# Reading a minibinder interface, edit by edit

The target is a bacterial anaerobic ribonucleoside-triphosphate reductase activating protein, or possibly one domain of it: MYYHSLQIVLQEVPGEVSICFSISGCKIRCQGCHSPFLWKEKSGTALTPSLYNDVLNKYKGFATCVLFMGGEWHKNSLINYLELAQKKGYKTCLYTGEDRIDNKILKSLDWVKTGKWIAHLGGLESKTTNQKFIEVKSNKILNHLFLKPIES

The starting minibinder has 63 residues: MRFLELDEPVAIRVTIDGERRRLTQDEEQKHVFYDADGRERYVLFRRDQRAVVVRYEQYERMQ

Co-folded model of the target and the binder:
């Protein structure tokens, strides 16, 4: 699987410093997107086990969570990377446009954001959003954490 | 091939006042971060095991 963006982010997983991998090849954005790199499964940089381990080791002690934006269409690879993160002491999160996620993926997640982007409903900061930020272990919806931003 | 395409010094992405910003870590004070123009200072710290970012002046008032 390939990623087109690798960033350290703060607010996507409230309270965590997250290493965010944005995975290439998501089919949802092909309508109206003019960037062919976002729609190609092999666009960007190959996320190899060696590269992944190097990134997680580099940020150990600074970052506390690994966040995948997409990648659930690479089920087995995603599970392996999530499990590797957990072994290194990281929390795990997935952002997906899907409403439901395979239970095998969910077992390796601390949080999941579900729901596609629908502009007039807004995102997680909106009271009208279709999106849900879910603590997997408790099945609690935690969208309220986004309505009152963490002290930034 | 460079496997790590991360910025050096370390950079974080955060939304402040409705704007997505890239904050860059200070070379000496590792919990201090600057906006792109170098005009605003921010502090990343842990409060009850949770990461928090605030303006530098707000952090000083919390001490």
């Amino acid at each position: 699987m390939y990623y087109h963006s690798l960033q350290i982010v703060l607010q996507e997983v409230p309270g965590e410093v997250s290493i965010c991998f944005s995975i290439s090849g998501c089919k949802i954005r092909c309508q109206g997107c003019h960037s062919p790199f976002l729609w190609k499964e092999k666009s960007g940089t190959a996320l190899t086990p060696s590269l992944y381990n190097d990134v997680l080791n580099k940020y150990k002690g600074f970052a506390t969570c690994v966040l995948f934006m997409g990648g659930e269409w690479h089920k087995n690879s995603l599970i392996n990377y999530l499990e590797l993160a957990q072994k290194k002491g990281y929390k795990t999160c997935l952002y997906t446009g899907e409403d439901r996620i395979d239970n095998k993926i969910l077992k390796s997640l601390d949080w999941v954001k579900t729901g596609k982007w629908i502009a007039h409903l807004g995102g997680l900061e909106s009271k009208t959003t279709n999106q849900k930020f879910i603590e997997v272990k408790s099945n609690k919806i935690l969208n309220h954490l986004f309505l009152k931003p963490i002290e930034s | 091939m460079r496997f790590l395409e991360l910025d050096e010094p370390v950079a974080i992405r955060v939304t402040i006042d409705g704007e997505r910003r890239r904050l860059t870590q200070d070379e000496e004070q590792k919990h201090v971060f600057y906006d792109a123009d170098g005009r605003e200072r921010y502090v990343l710290f842990r409060r009850d095991q949770r990461a928090v970012v605030v303006r530098y002046e707000q952090y000083e008032r919390m001490q």

The site on the target includes a strand from Gln7 to Leu10, the following loop through Val17, and a patch around Tyr59 and Phe62. The binder's first strand pairs with the target strand through backbone hydrogen bonds, and its fourth strand meets the loop at target Gly15. Binder Val10, Ile12, Phe33 and Leu44 gather around target Phe62.

All structures and binding effects described here are computed, not measured. Each round edits the best design so far, called the template, and is judged against it.

## The fourth strand and the periphery

Round 1 makes Val54His in the fourth strand, where the valine grazes target Ser152. The variant is predicted to bind worse. It cannot be placed reliably on the target, so its contacts are unknown. Valine favors strand geometry, and a larger, polar histidine may suit this spot less well.

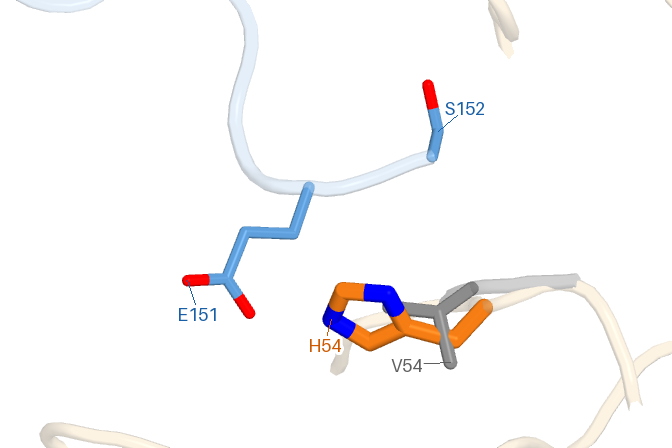
Val54His overlaid on the template's pose near target Glu151 and Ser152, with the old side chain gray, the new one orange and target residues blue. Here and below, any dashes link polar atoms that lie close in one sampled model; the text follows the consensus of the predictions, so the two can differ.

Round 2 combines Glu8Val + Arg20Ser + Phe33Val. Binder Glu8 brushes target Lys58, Arg20 forms a salt bridge with target Glu12, and Phe33 rests against target Phe62. Predicted binding is far weaker, and no dependable model of the complex emerges. Removing both a charge pair and an aromatic contact could explain this, although the edits cannot be weighed separately.

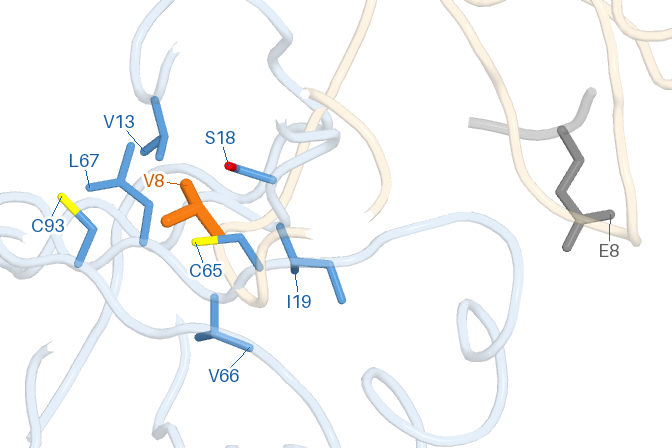
Glu8Val overlaid on the template's pose, with target residues including Val13, Ile19 and Val66.

Round 3 tries Arg2Lys + Met62Glu, near the two ends of the binder. Neither original residue keeps a lasting contact with the target. This design is predicted to bind better and becomes the template. The new residues make no lasting contact either, but the binder shifts: its Leu4 and Leu6 reach target Phe62, while its Ile12 leaves target Leu10. The benefit appears indirect and cannot be assigned to one edit.

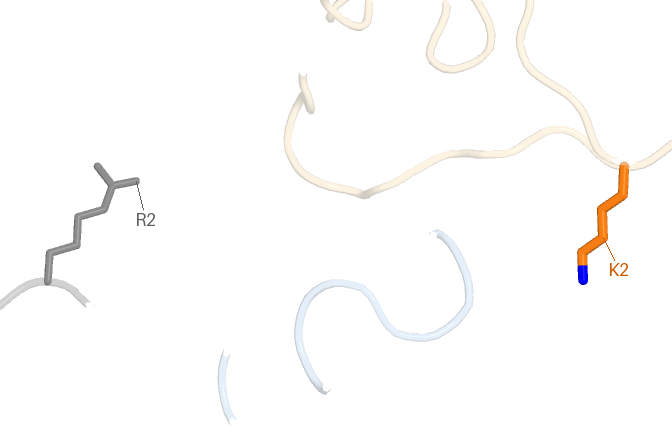
Arg2Lys, with the old binder overlaid on the new pose and no target residue near enough to draw.

## The strands that face the target

Round 4 makes Val14Ala in the first strand, where the valine lies against target Leu10 and Gln11. The result is expected to be a weaker binder. Alanine still meets Leu10 but no longer fits closely against Gln11. Binder Leu6 and Val10 lose target Phe62, although binder Ile12 regains target Leu10. The shorter side chain may let this template settle less snugly.

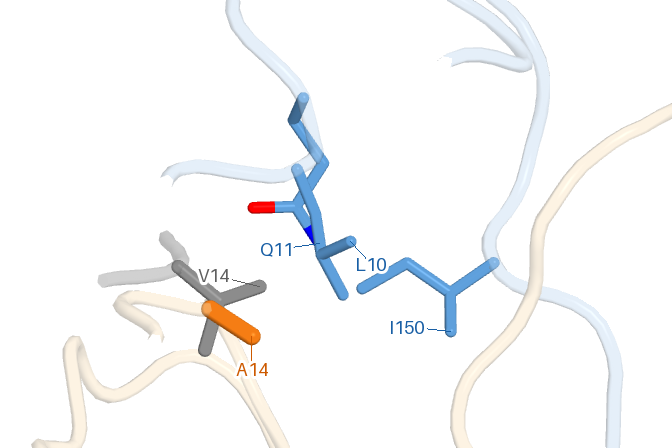
Val14Ala beside target Leu10, Gln11 and Ile150.

Round 5 introduces Arg46Phe + Ala51Thr + Val54Ile. Binder Arg46 skims target Gly61, Phe62 and Thr64, Ala51 shares a backbone hydrogen bond with target Gly15, and Val54 just reaches target Glu151. The variant is predicted to bind far more weakly, and its placement is uncertain. Branching at position 51 or extra bulk at 54 might disturb the fourth strand, but this round does not isolate a cause.

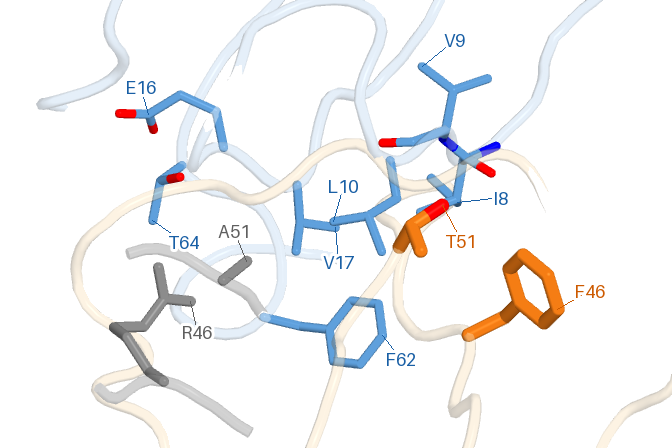
Ala51Thr and Arg46Phe overlaid on the template's pose, with target residues including Leu10, Val17, Phe62 and Thr64.

Round 6 tests Glu5Arg + Val10Tyr + Ile12Val. All three original residues meet target Phe62, Glu5 only lightly. Binder Val10 also contacts target Tyr59, and Ile12 contacts target Ile8. Predicted binding is much weaker, with no trustworthy arrangement to inspect. Tyrosine may crowd the hydrophobic cluster, while valine at position 12 may leave a gap in it.

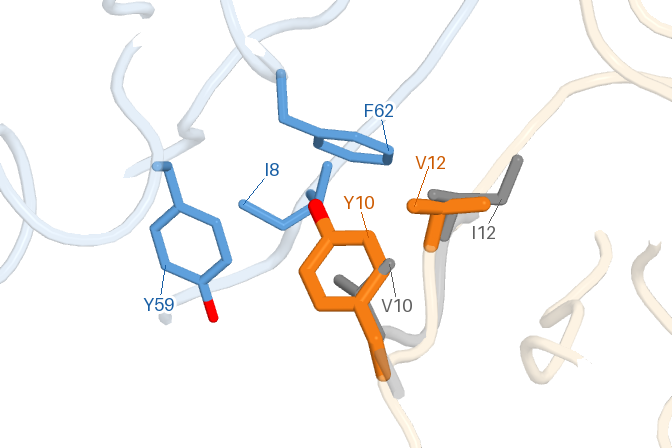
Val10Tyr and Ile12Val overlaid on the template's pose near target Ile8, Tyr59 and Phe62.

Round 7 makes Val14Met, replacing the valine beside target Leu10 and Gln11. This single edit yields a design predicted to bind far worse. Its contacts cannot be read with confidence. A plausible reason is that the long, flexible methionine needs more room than the paired strands allow.

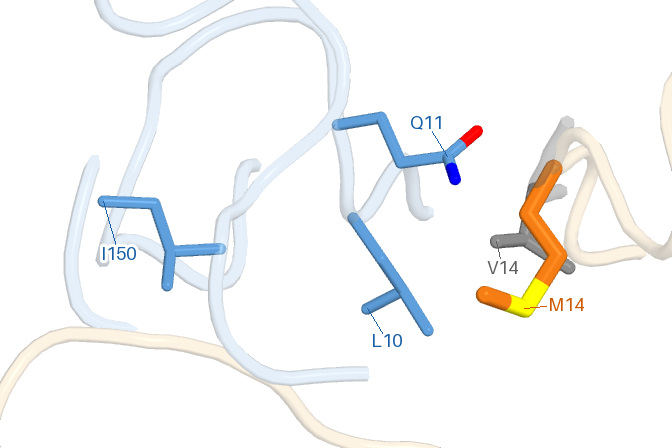
Val14Met with target Leu10, Gln11 and Ile150.

Round 8 turns to Arg13Trp. The arginine lies along target Gln7 and Val9, while its backbone hydrogen-bonds to target Ile8 and Leu10. The variant is predicted to bind more weakly. Tryptophan keeps the backbone bonds and the Gln7 contact but loses Val9, and binder Leu4 and Leu6 come away from target Phe62. Arginine's flexible carbon chain probably follows this surface better than a rigid ring does.

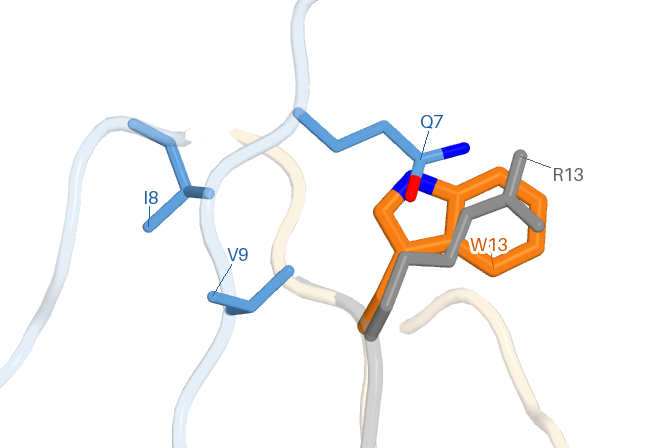
Arg13Trp beside target Gln7, Ile8 and Val9.

## Around the target's tail

Round 9 makes Gln58Glu in the binder's helix, where the glutamine has no persistent target contact. Predicted binding is stronger, so the edit joins the template. The new glutamate sits near target Glu151. Like charges ordinarily repel, so the contacts do not explain the gain.

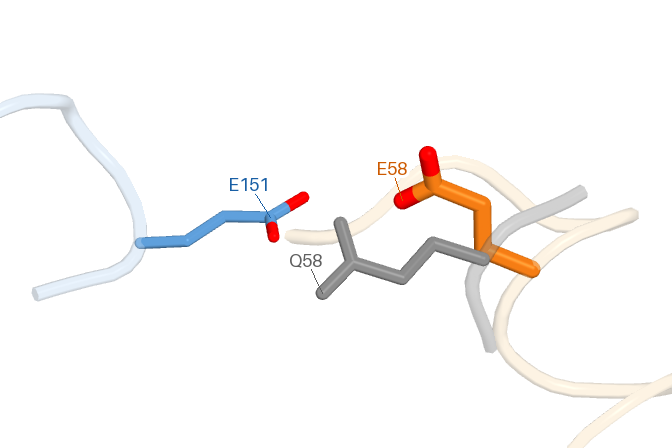
Gln58Glu near target Glu151.

Round 10 tries Val54Ile alone. In the current template, the valine rests against target Glu151. The design is expected to be a much weaker binder. Isoleucine holds no stable target contact, binder Arg50 loses target Gly15, and binder Arg13 loses both its contact with target Val9 and its backbone bond to target Leu10. A little extra bulk here seems enough to disturb strand pairing elsewhere, which may also have mattered in round 5.

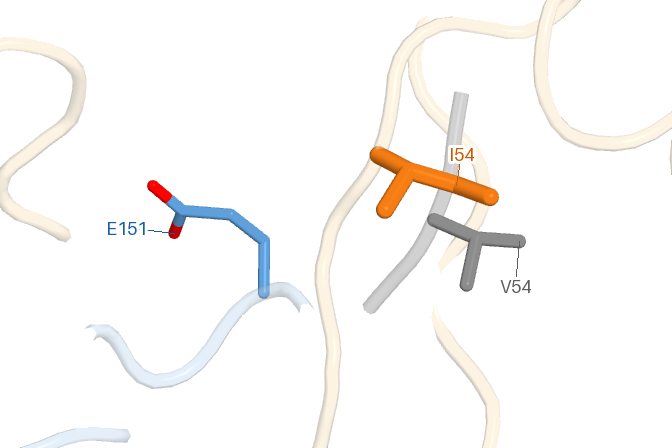
Val54Ile near target Glu151.

Round 11 combines Arg13Phe + Val14Ala + Val53Ile. Binder Arg13 runs along the target strand, while Val14 and Val53 both contact target Leu10 and Ile150. The combination is predicted to bind worse. Phenylalanine keeps the backbone bonds but misses target Val9, as tryptophan does. Alanine only brushes target Leu10 and Gln11, and isoleucine retains Leu10 without Ile150. The binder also shifts, and its Glu8 loses a salt bridge that the template makes with target Lys58. These losses probably add up.

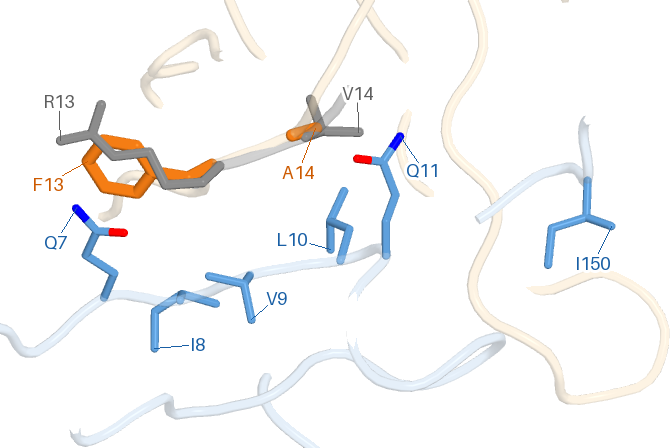
Arg13Phe and Val14Ala with target Gln7 through Gln11 and Ile150.

Round 12 tests Val14Ala + Gln49Gly + Val53Glu. Both valines sit against target Leu10 and Ile150, and the glutamine grazes target Gly15. Predicted binding is far weaker, and the binder finds no well-defined position. Putting a charge against hydrophobic residues is a likely cost, though alanine's smaller surface or a loop loosened by glycine could contribute.

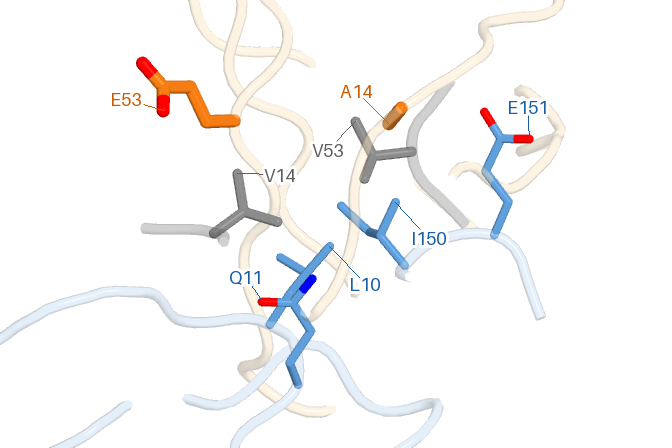
Val14Ala and Val53Glu overlaid on the template's pose near target Leu10, Gln11, Ile150 and Glu151.

## The opening loop and the first strand

Round 13 makes Glu5Phe + Val14Ala + Glu58Gln. Binder Glu5 lightly meets target Phe62, Val14 contacts target Leu10 and Ile150, and Glu58 lies near target Glu151. The variant is predicted to bind more tightly, and all three edits enter the template, undoing round 9.

The new phenylalanine only skims target Phe62, alanine brushes target Leu10 and Gln11, and glutamine has no regular partner. Binder Arg20 gains a hydrogen bond to the backbone of target Leu10, while binder Val10 loses target Ile8. The new bond and relief of charge repulsion may help, but no single edit can take the credit. Since rounds 4 and 9 favor Val14 and Glu58, the effects at these positions may depend on the surrounding sequence.

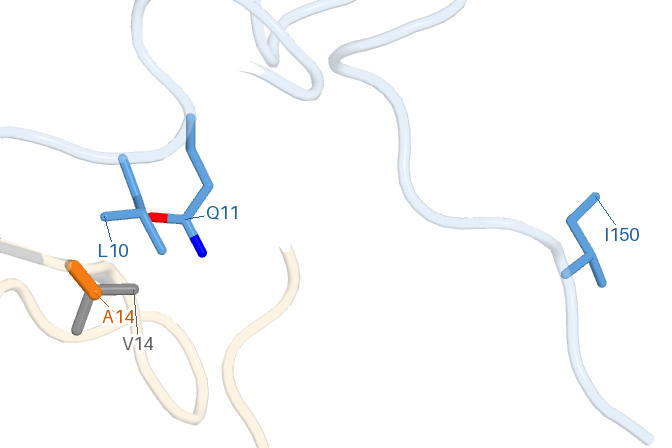
Val14Ala with target Leu10, Gln11 and Ile150.

Round 14 introduces Arg13Phe + Thr15Asn + Arg46Trp. Binder Arg13 covers target Gln7 and Val9, Thr15 has a backbone hydrogen bond to target Gln11, and Arg46 lightly meets target Gly61, Phe62 and Thr64. A weaker binder is expected. The backbone bonds at positions 13 and 15 survive, and tryptophan settles against target Thr64. However, phenylalanine again misses target Val9, binder Arg20 loses its bond to target Leu10, and binder Phe33 leaves target Phe62. The added contact apparently does not make up for these losses.

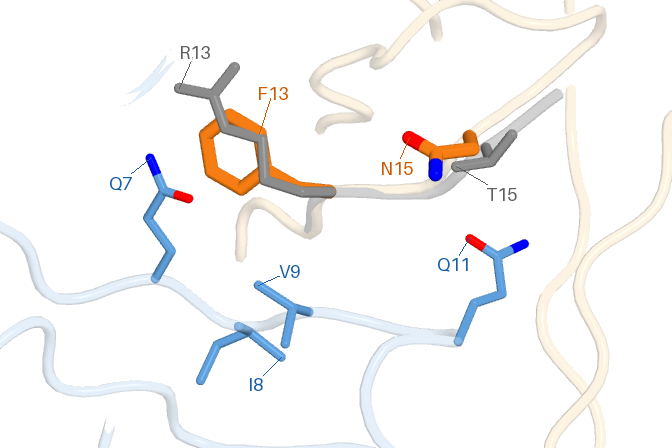
Arg13Phe and Thr15Asn beside target Gln7, Ile8, Val9 and Gln11.

Round 15 tries Phe5Ile + Ala11Leu + Ala14Phe. The original residues make only glancing contacts: Phe5 with target Phe62, Ala11 with target Ile8, and Ala14 with target Leu10 and Gln11. The design is predicted to bind far worse and cannot be positioned with confidence. Crowding at position 14 would agree with the methionine result, although the other edits may share the blame.

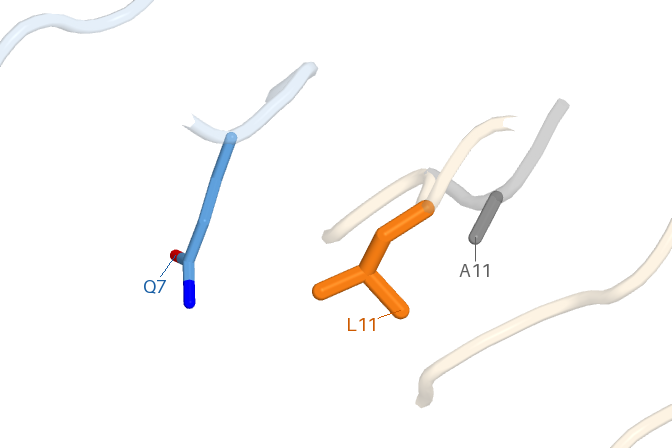
Ala11Leu overlaid on the template's pose near target Gln7.

Round 16 combines Phe5Glu + Leu6Gln + Arg13Phe. Binder Phe5 grazes target Phe62, Leu6 nestles against target Tyr59 and Phe62, and Arg13 spans target Gln7 and Val9. Predicted binding is much weaker. Glutamate makes no lasting contact, glutamine only brushes target Lys58, and phenylalanine keeps the backbone bonds without reaching target Val9.

The binder shifts, taking its Leu4 and Val10 off target Phe62 and breaking the bond from its Arg20 to target Leu10. Binder Val10 now meets target Leu6 and Gln7, and binder Asp7 gains a backbone hydrogen bond to target Lys58. Lost hydrophobic cover over the aromatic patch is a likely part of the cost.

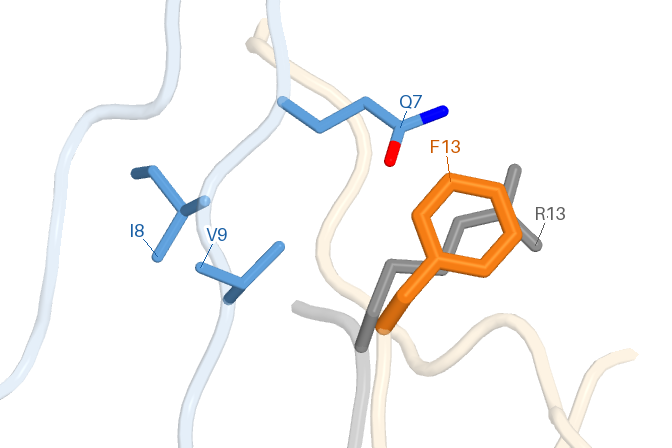
Arg13Phe beside target Gln7, Ile8 and Val9.

## The whole interface

The best design is the round 13 template, which is predicted to bind far better than the start. It carries Arg2Lys + Glu5Phe + Val14Ala + Met62Glu.

Its sequence is: MKFLFLDEPVAIRATIDGERRRLTQDEEQKHVFYDADGRERYVLFRRDQRAVVVRYEQYEREQ

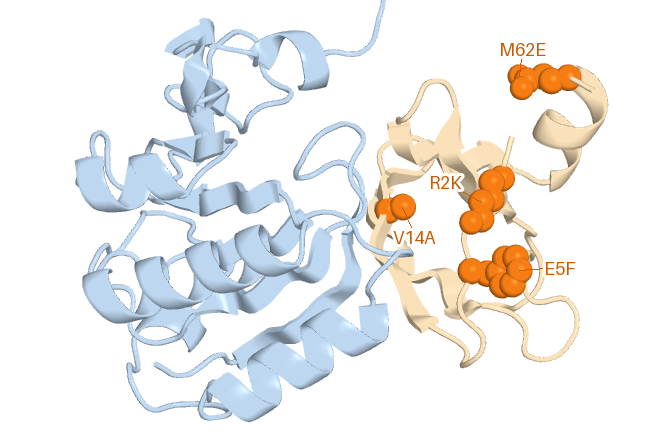
The final complex, with the target pale blue, the binder pale orange and side chains that differ from the start shown as orange spheres.

The predictions favor a binder that pairs with the target's strand and covers the hydrophobic surface beside it. Binder Leu4, Leu6, Val10, Ile12, Phe33 and Leu44 supply nonpolar side chains around target Phe62, while binder Ile12, Leu44 and Val53 meet target Leu10. Backbone hydrogen bonds at binder positions 13, 15 and 51 align the chains. Arginine is favored at position 13, where it reaches target Val9, and binder Arg20 provides polar links to target Leu10, Gln11 and Glu12.

The predictions also favor a small residue at binder position 14, valine or alanine depending on context, and valine over isoleucine or histidine at 54. They argue against aromatic rings at 13 and bulky side chains at 14. Less certainly, because the evidence comes from combined edits, they discourage polar residues at 6 and 53, tyrosine at 10, and shortening Arg20 or Phe33.